Nanobody variants against an EscE/YscE/SsaE family co-chaperone

One glutamate stood out in the site: it projected from a target helix and made hydrogen bonds to the backbone of the nanobody's CDR2 loop. It lay on a largely acidic face of the target, an EscE/YscE/SsaE family type III secretion system needle protein co-chaperone. All structures and binding changes here were computed, not measured at the bench.

Target sequence: MTTNEHQRVMDELQALIDDTQQTLRRFETNGMDEQMPVDYEKLLDILDGAIKQQREHTQGMLSR

Starting nanobody: EVQLVESGGGLVQPGGSLRLSCAASGFTITRYYVSWVRQAPGKGLEWIGRIKALGVINYNPSLKSLVTISRDNSKNTLYLQMNSLRAEDTATYYCARPLGAGGPPPGSVSGLAYWGQGTTVTVSS

Predicted starting complex, target first:
């Protein structure tokens, strides 16, 4: 993966994390986490996966 | 294995303050709602409040002026700060987590699947 490809992946992962956190915070504030618990859990899984991918991607960049 | 361990209980004088801790293991505290619940001697369970994954907190309205819930994500630990304690606040205090993400409506102790052993607070002169 080139330096530009790594940076694009990091930017996309950060955008996904930020957007998902914002959506989750709105769910919790508006009570949608209680009304739509399956969708809420899916969003939590997306956030966890994105954070894990960003951590792994950062580690791969640093060891190269 | 999911574990919750409460600590910080003890004897405190009326008007005093106390901070309880709930150390979680086997899960990430930012992934599930975690609740504080208490049980006074000879009484049923009383829901105190909960913190959601992204940090939104619901309190029992009767206790809202007396307690503050917070957490330290780096220590995977939940806290309950109690102020202006009175004799009726004498109880065993538990932290508890539901089985899945998302949970029952605020105020409910139904659906809390994993409980700590509790920490006892005694408010006495």
């Amino acid at each position: 993966m080139t330096t530009n490809e790594h940076q694009r992946v990091m930017d996309e992962l950060q955008a996904l994390i930020d957007d998902t956190q914002q959506t989750l915070r709105r769910f919790e504030t508006n009570g949608m986490d209680e009304q739509m618990p399956v969708d809420y859990e899916k969003l939590l899984d997306i956030l966890d996966g994105a954070i894990k991918q960003q951590r792994e991607h950062t580690q791969g960049m640093l060891s190269r | 294995e999911v574990q919750l361990v409460e600590s910080g209980g003890g004897l405190v004088q009326p008007g005093g303050s106390l901070r309880l801790s709930c150390a979680a293991s086997g899960f990430t505290i930012t992934r599930y709602y975690v609740s504080w619940v208490r049980q006074a001697p000879g009484k049923g369970l009383e829901w105190i409040g909960r913190i959601k994954a992204l940090g939104v907190i619901n309190y029992n309205p009767s206790l809202k002026s007396l307690v503050t819930i917070s957490r330290d994500n780096s220590k995977n630990t939940l806290y309950l700060q109690m102020n202006s304690l009175r004799a009726e606040d004498t109880a065993t205090y538990y932290c508890a987590r539901p089985l899945g993400a998302g949970g029952p409506p605020p105020g409910s102790v139904s659906g809390l699947a994993y409980w700590g052993q509790g920490t006892t607070v005694t408010v006495s002169s």

Numbering ran sequentially along each chain, with no antibody scheme. Each variant was made from, and compared with, the best nanobody so far, called the reference.

Variant 1. In CDR1, Arg31 was changed to Tyr and Tyr33 to Val. Arg31 had rested against target Leu44 and formed salt bridges with Asp45 and Asp48, while Tyr33 had hydrogen-bonded to target Asp33 and touched Tyr40. With both mutations in place, predicted binding was far weaker than for the starting reference. No reliable pose emerged. Losing the arginine's charge pairing was a plausible cause, though the mutations were not separated.

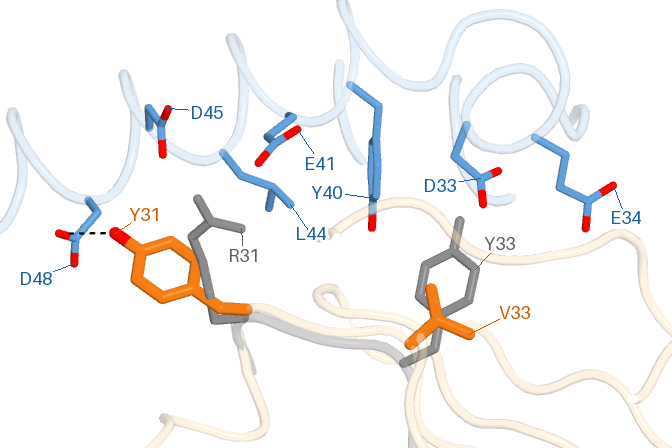
Arg31 to Tyr and Tyr33 to Val, with old side chains gray, new ones orange, and target residues including Asp33, Tyr40, Asp45 and Asp48 blue. Each close-up shows one of several predicted models, with close polar atoms joined by dashes; some don't hold up in repeat predictions, and the text doesn't count them.

Variant 2. Tyr33 to Phe was paired with Leu54 to Lys in CDR2. Tyr33 had met target Asp33 and Tyr40, and Leu54 had nestled among target Gln21, Leu24, Arg25 and Glu28. This variant was predicted to be a weaker binder than the reference. Its placement was uncertain, but lysine may have been a poor match for the target's nonpolar Leu24 and positive Arg25.

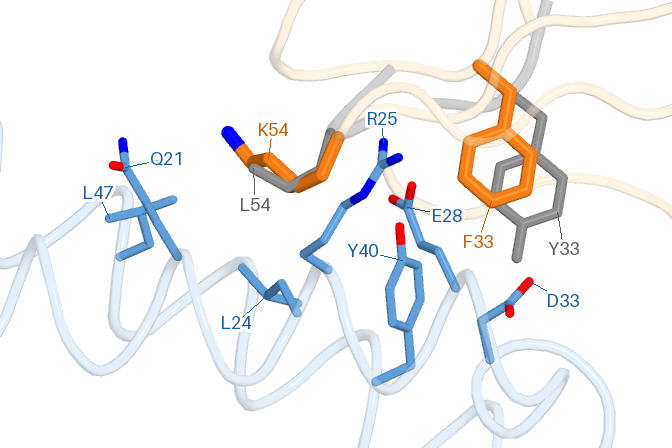
Leu54 to Lys and Tyr33 to Phe, with target Leu24, Arg25, Glu28, Asp33 and Tyr40.

Variant 3. Tyr33 to Ala came with Ala101 to Pro in CDR3. Ala101 had touched target Glu41, and Tyr33 target Asp33 and Tyr40. The modelled interaction gained strength, and this variant became the reference. Ala33 made no steady contact and binder Val56 lost its backbone hydrogen bond to target Glu28, but Pro101 lay against target Tyr40 and Glu41. Proline may have added packing and stiffened the loop, although neither mutation could be credited alone.

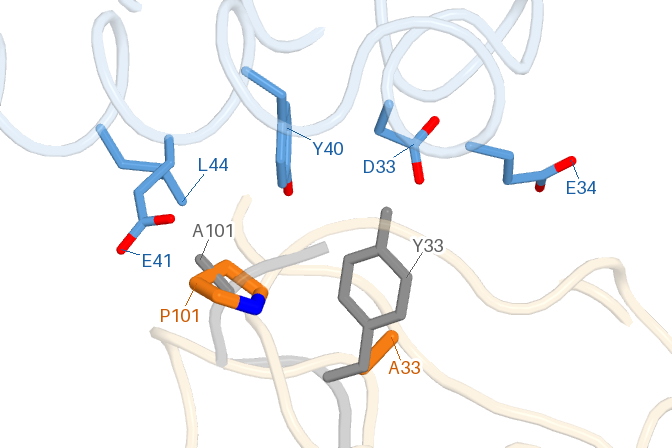
Ala101 to Pro and Tyr33 to Ala, with target Asp33, Tyr40, Glu41 and Leu44.

Variant 4. Gly100 to Arg changed a CDR3 residue that had no steady contact with the target. The mutant looked like an improvement in the prediction and was carried forward. Arg100 formed a salt bridge with target Glu41, so the gain probably came from giving that acid a positive partner.

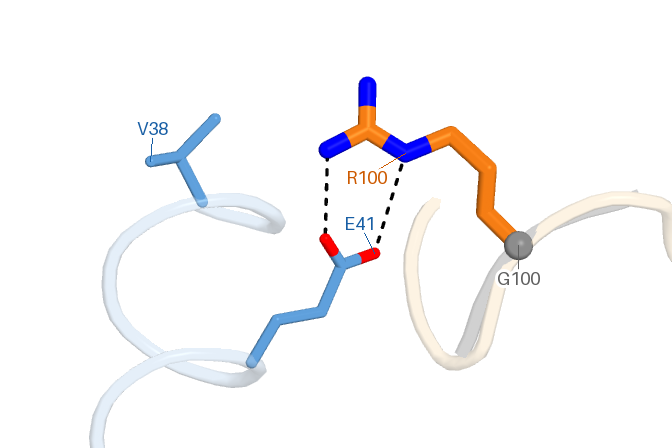
Gly100 to Arg, with target Val38 and Glu41.

Variant 5. Pro104 to Ile altered a CDR3 residue that only grazed target Glu34. The computed effect on binding was favorable, and Ile104 joined the reference. Isoleucine made the same marginal contact, so the contacts did not explain the gain.

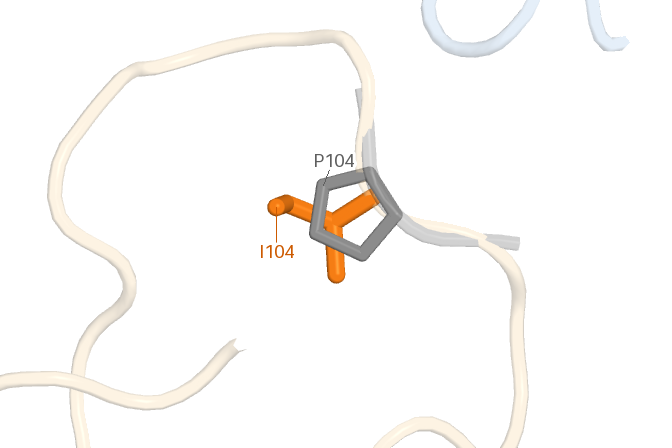
Pro104 to Ile, with no target residue near enough to draw.

Variant 6. Arg100 to Glu was combined with Ile104 to Lys. Arg100 had paired with target Glu41, and Ile104 had brushed target Glu34. With these in place, predicted binding was far weaker than for the reference. Glu100 put a negative charge beside target Glu41, and binder Gly102 lost its backbone hydrogen bond to that residue, while Lys104 stayed peripheral. Repulsion in place of a salt bridge was the likeliest reason, though Lys104 may have contributed.

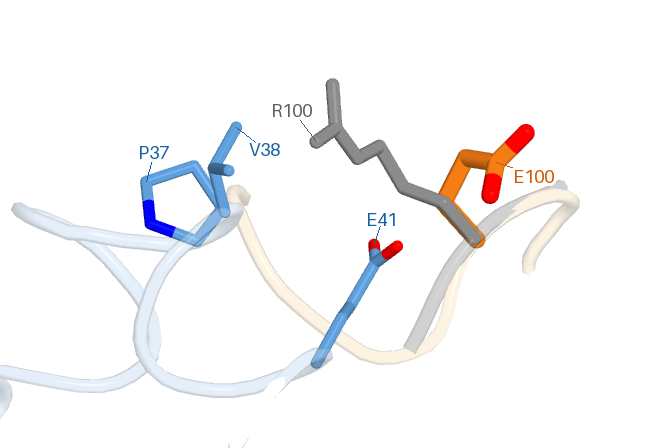
Arg100 to Glu, with target Pro37, Val38 and Glu41.

Variant 7. Binder Thr28, in CDR1 and without a lasting target contact, was changed to Pro. The variant was about the same as the reference in predicted binding and was not kept. Proline did not engage the target either, which probably explained the indifference.

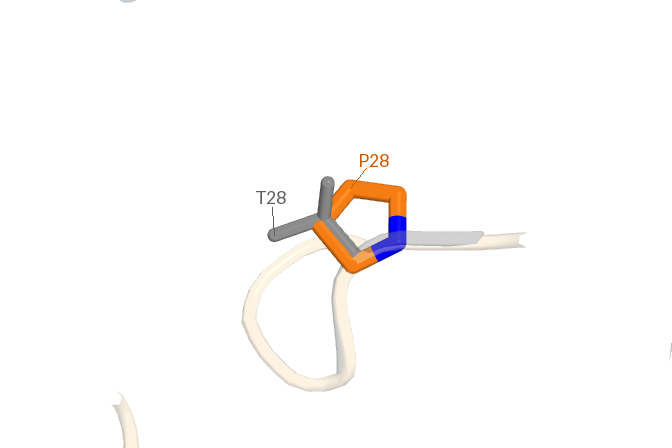
Thr28 to Pro, with no target residue within drawing range.

Variant 8. Ile29 to Val in CDR1 accompanied Ala113 to Asp in CDR3. Neither old residue had consistently touched the target. The modelled interaction gained strength over the reference, and both mutations were kept. The new residues also lacked steady contacts, but binder Val56 regained its backbone hydrogen bond to target Glu28. An indirect adjustment of the loops was possible, from either mutation or both.

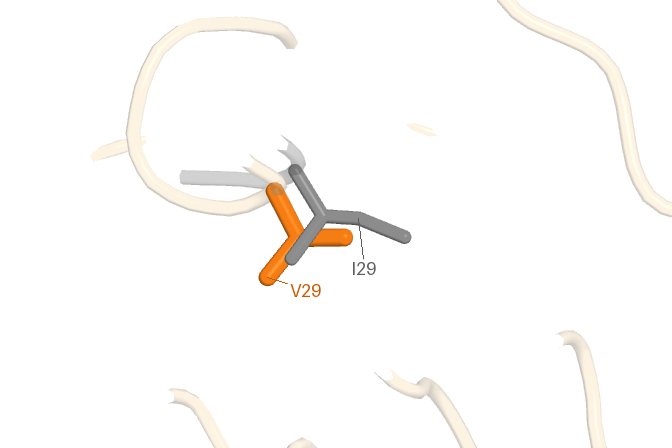
Ile29 to Val, with no target residue close enough to show.

Variant 9. Arg50 to Lys in CDR2 was paired with Gly102 to Tyr in CDR3. Arg50 had formed a salt bridge with target Glu34, and the Gly102 backbone had hydrogen-bonded to target Glu41. As modelled, the mutant looked like a step backward. Lys50 kept the salt bridge. Tyr102 leaned on target Pro37 without the backbone bond, and binder Pro101 came away from target Leu44. The bulky ring may have displaced CDR3, though it was not tested alone.

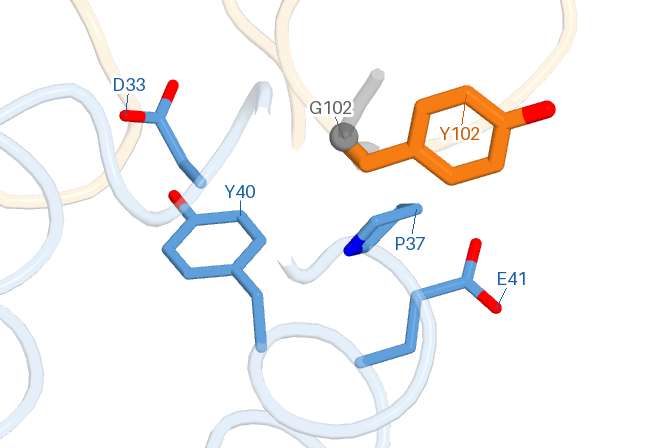
Gly102 to Tyr, with target Asp33, Pro37, Tyr40 and Glu41.

Variant 10. Ala53 to Asn enlarged a CDR2 residue whose backbone hydrogen-bonded to target Glu28. The predicted effect on binding was unfavorable. Asn53 kept that bond and reached target Leu44, but target Glu28 lost its packing with binder Leu54 and its bond to the binder's Val56 backbone. The larger side chain seemed to unsettle its neighbors.

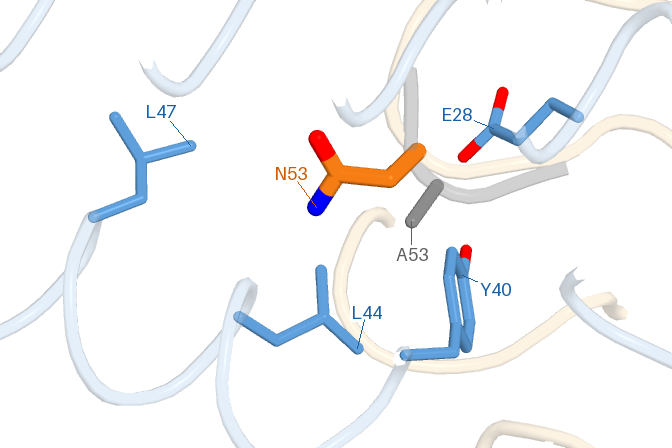
Ala53 to Asn, with target Glu28, Tyr40, Leu44 and Leu47.

Variant 11. Lys52 to Arg in CDR2 came with Pro101 to Trp. Lys52 had lain along target Glu28 and Asp33, hydrogen-bonded to the Glu28 backbone, and formed salt bridges with Asp33 and Glu34. Pro101 had sat against target Glu41 and Leu44. With both mutations in place, binding was computed to be far weaker than for the reference. The complex could not be modelled with confidence. Arginine preserved the charge, so added bulk or altered shape at either position was the likelier problem.

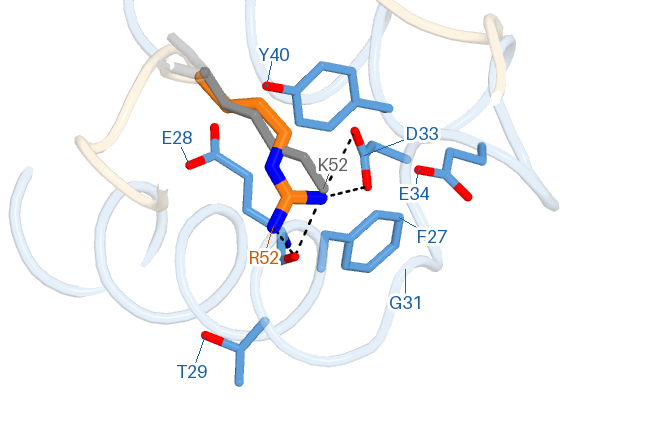
Lys52 to Arg, with target residues including Glu28, Asp33, Glu34 and Tyr40.

Variant 12. Leu54 to Phe was combined with Pro101 to Ala. Leu54 had contacted target Gln21, Leu24, Arg25 and Glu28, and Pro101 target Glu41 and Leu44. This variant was predicted to be a weaker binder than the reference. Phe54 additionally reached target Leu44 and Leu47 and gained a backbone hydrogen bond to Arg25. However, Ala101 traded the proline's packing for a backbone bond to target Glu41, and binder Val56 lost its bond to target Glu28. Those losses may have outweighed the ring's wider reach.

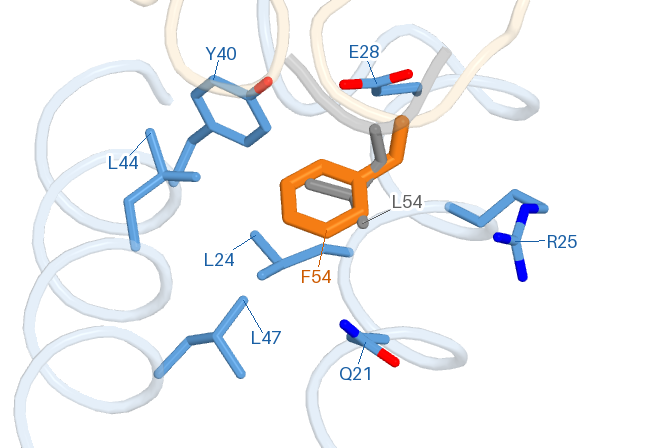
Leu54 to Phe, with target Gln21, Leu24, Arg25, Glu28, Leu44 and Leu47.

Variant 13. Gly55 to Tyr and Val56 to Tyr changed adjacent CDR2 residues. Gly55 had skimmed target Glu28, while Val56 had held it through packing and a backbone hydrogen bond. The modelled interaction lost strength against the reference. Tyr55 remained marginal, and Tyr56 touched target Glu28 and Thr29 without the backbone bond. One or both rings may have distorted the turn around the glutamate.

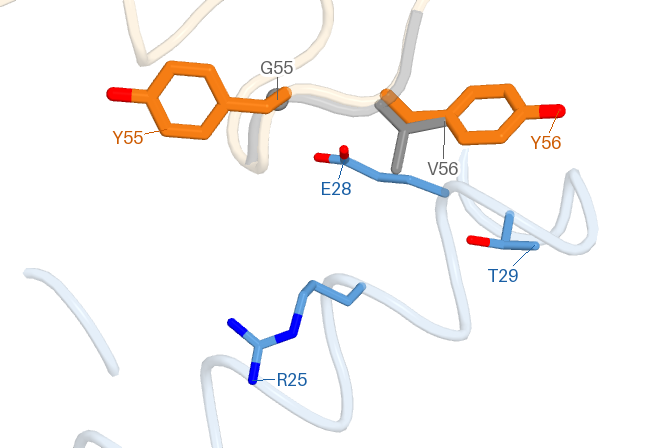
Val56 to Tyr and Gly55 to Tyr, with target Arg25, Glu28 and Thr29.

Variant 14. Lys52 to Asp changed the residue that engaged target Glu28, Asp33 and Glu34. Frankly, the prediction looked like a large step backward. There was no trustworthy pose to inspect, but a short, negative side chain could not replace the lysine's salt bridges and was probably repelled by these acids.

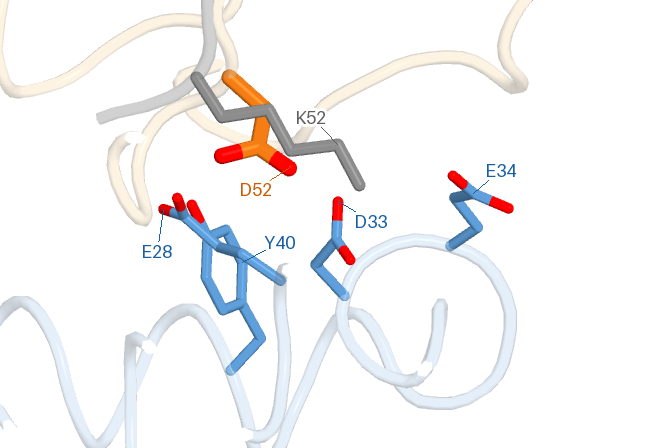
Lys52 to Asp, laid onto the earlier design's pose, with target Glu28, Asp33, Glu34 and Tyr40.

Variant 15. Leu54 to Val was paired with Asn58 to Tyr in CDR2. Leu54 had contacted target Gln21, Leu24, Arg25 and Glu28, and Asn58 had scarcely reached target Glu34. The computed effect on binding was unfavorable. Val54 no longer touched target Gln21. Tyr58 hydrogen-bonded to the backbone of target Glu28 and Thr29, but binder Arg50 lost its salt bridge with target Glu34. Either loss could have been responsible.

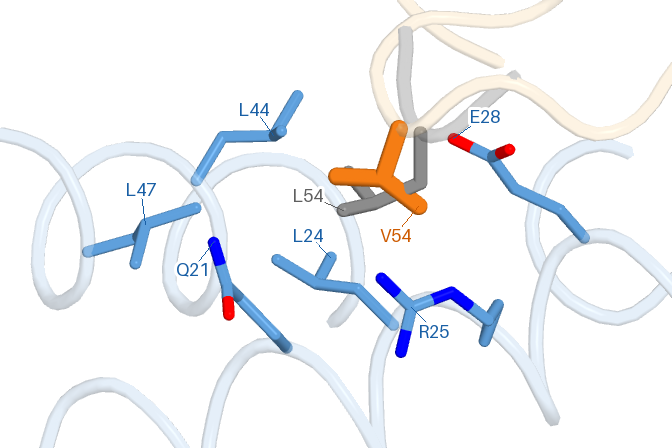
Leu54 to Val, with target Gln21, Leu24, Arg25 and Glu28.

Variant 16. Arg31 to Tyr came with Pro105 to Asn in CDR3. Arg31 had engaged target Leu44, Asp45 and Asp48, while Pro105 had just brushed target Glu34. With these in place, predicted binding was weaker than for the reference. Tyr31 still lay against target Leu44, but a hydrogen bond to Asp45 replaced the salt bridges. Asn105 stayed peripheral, so the lost charge was the more likely cause.

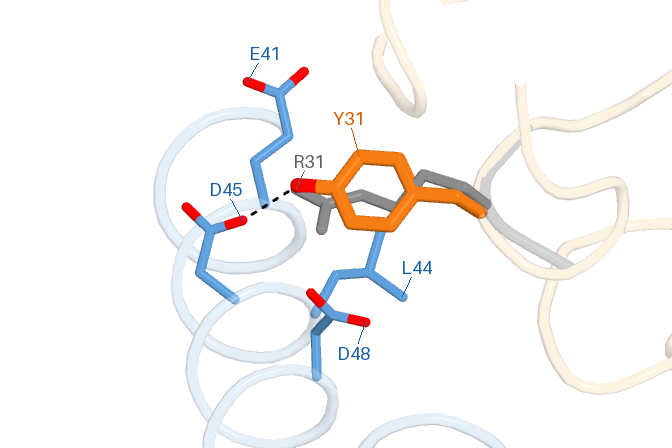
Arg31 to Tyr, with target Glu41, Leu44, Asp45 and Asp48.

The best design overall was variant 8, predicted to bind far better than the start. It carried Ile29 to Val, Tyr33 to Ala, Gly100 to Arg, Ala101 to Pro, Pro104 to Ile and Ala113 to Asp, and its interface was modelled with confidence.

Final nanobody: EVQLVESGGGLVQPGGSLRLSCAASGFTVTRYAVSWVRQAPGKGLEWIGRIKALGVINYNPSLKSLVTISRDNSKNTLYLQMNSLRAEDTATYYCARPLRPGGIPPGSVSGLDYWGQGTTVTVSS

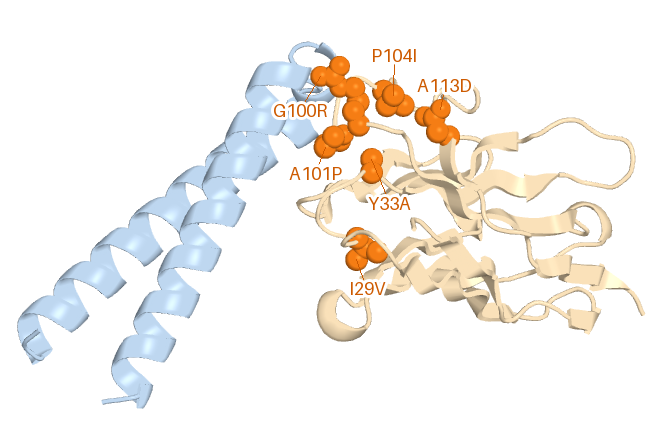
The whole final complex, with the target pale blue, the binder pale orange, and side chains that differ from the start as orange spheres.

The predictions favored positive side chains facing the target's acids: binder Arg31 at target Asp45 and Asp48, Arg50 at target Glu34, Lys52 at target Asp33 and Glu34, and Arg100 at target Glu41. In CDR2 they favored compact residues at binder positions 53, 55 and 56 and a medium-sized hydrophobic one at 54. This let the backbone of Ala53, Leu54 and Val56 hold target Glu28 while the leucine lay along the helix. In CDR3 they favored Pro101 against target Glu41 and Leu44, followed by Gly102 and Gly103, whose backbones bonded to target Glu41 and Asp33 respectively. Binder Pro106 rested on target Glu34, and binder position 33 needed no aromatic ring when Pro101 was present.

The predictions argued against acidic residues at binder positions 52 and 100 and against enlarging Ala53 to Asn. From paired mutations only, they also disfavored removing the charge at binder position 31 or putting aromatic rings into the CDR2 turn or at 101 and 102. Bulkier side chains often made new contacts yet scored no predicted gain when existing salt bridges or backbone hydrogen bonds were lost.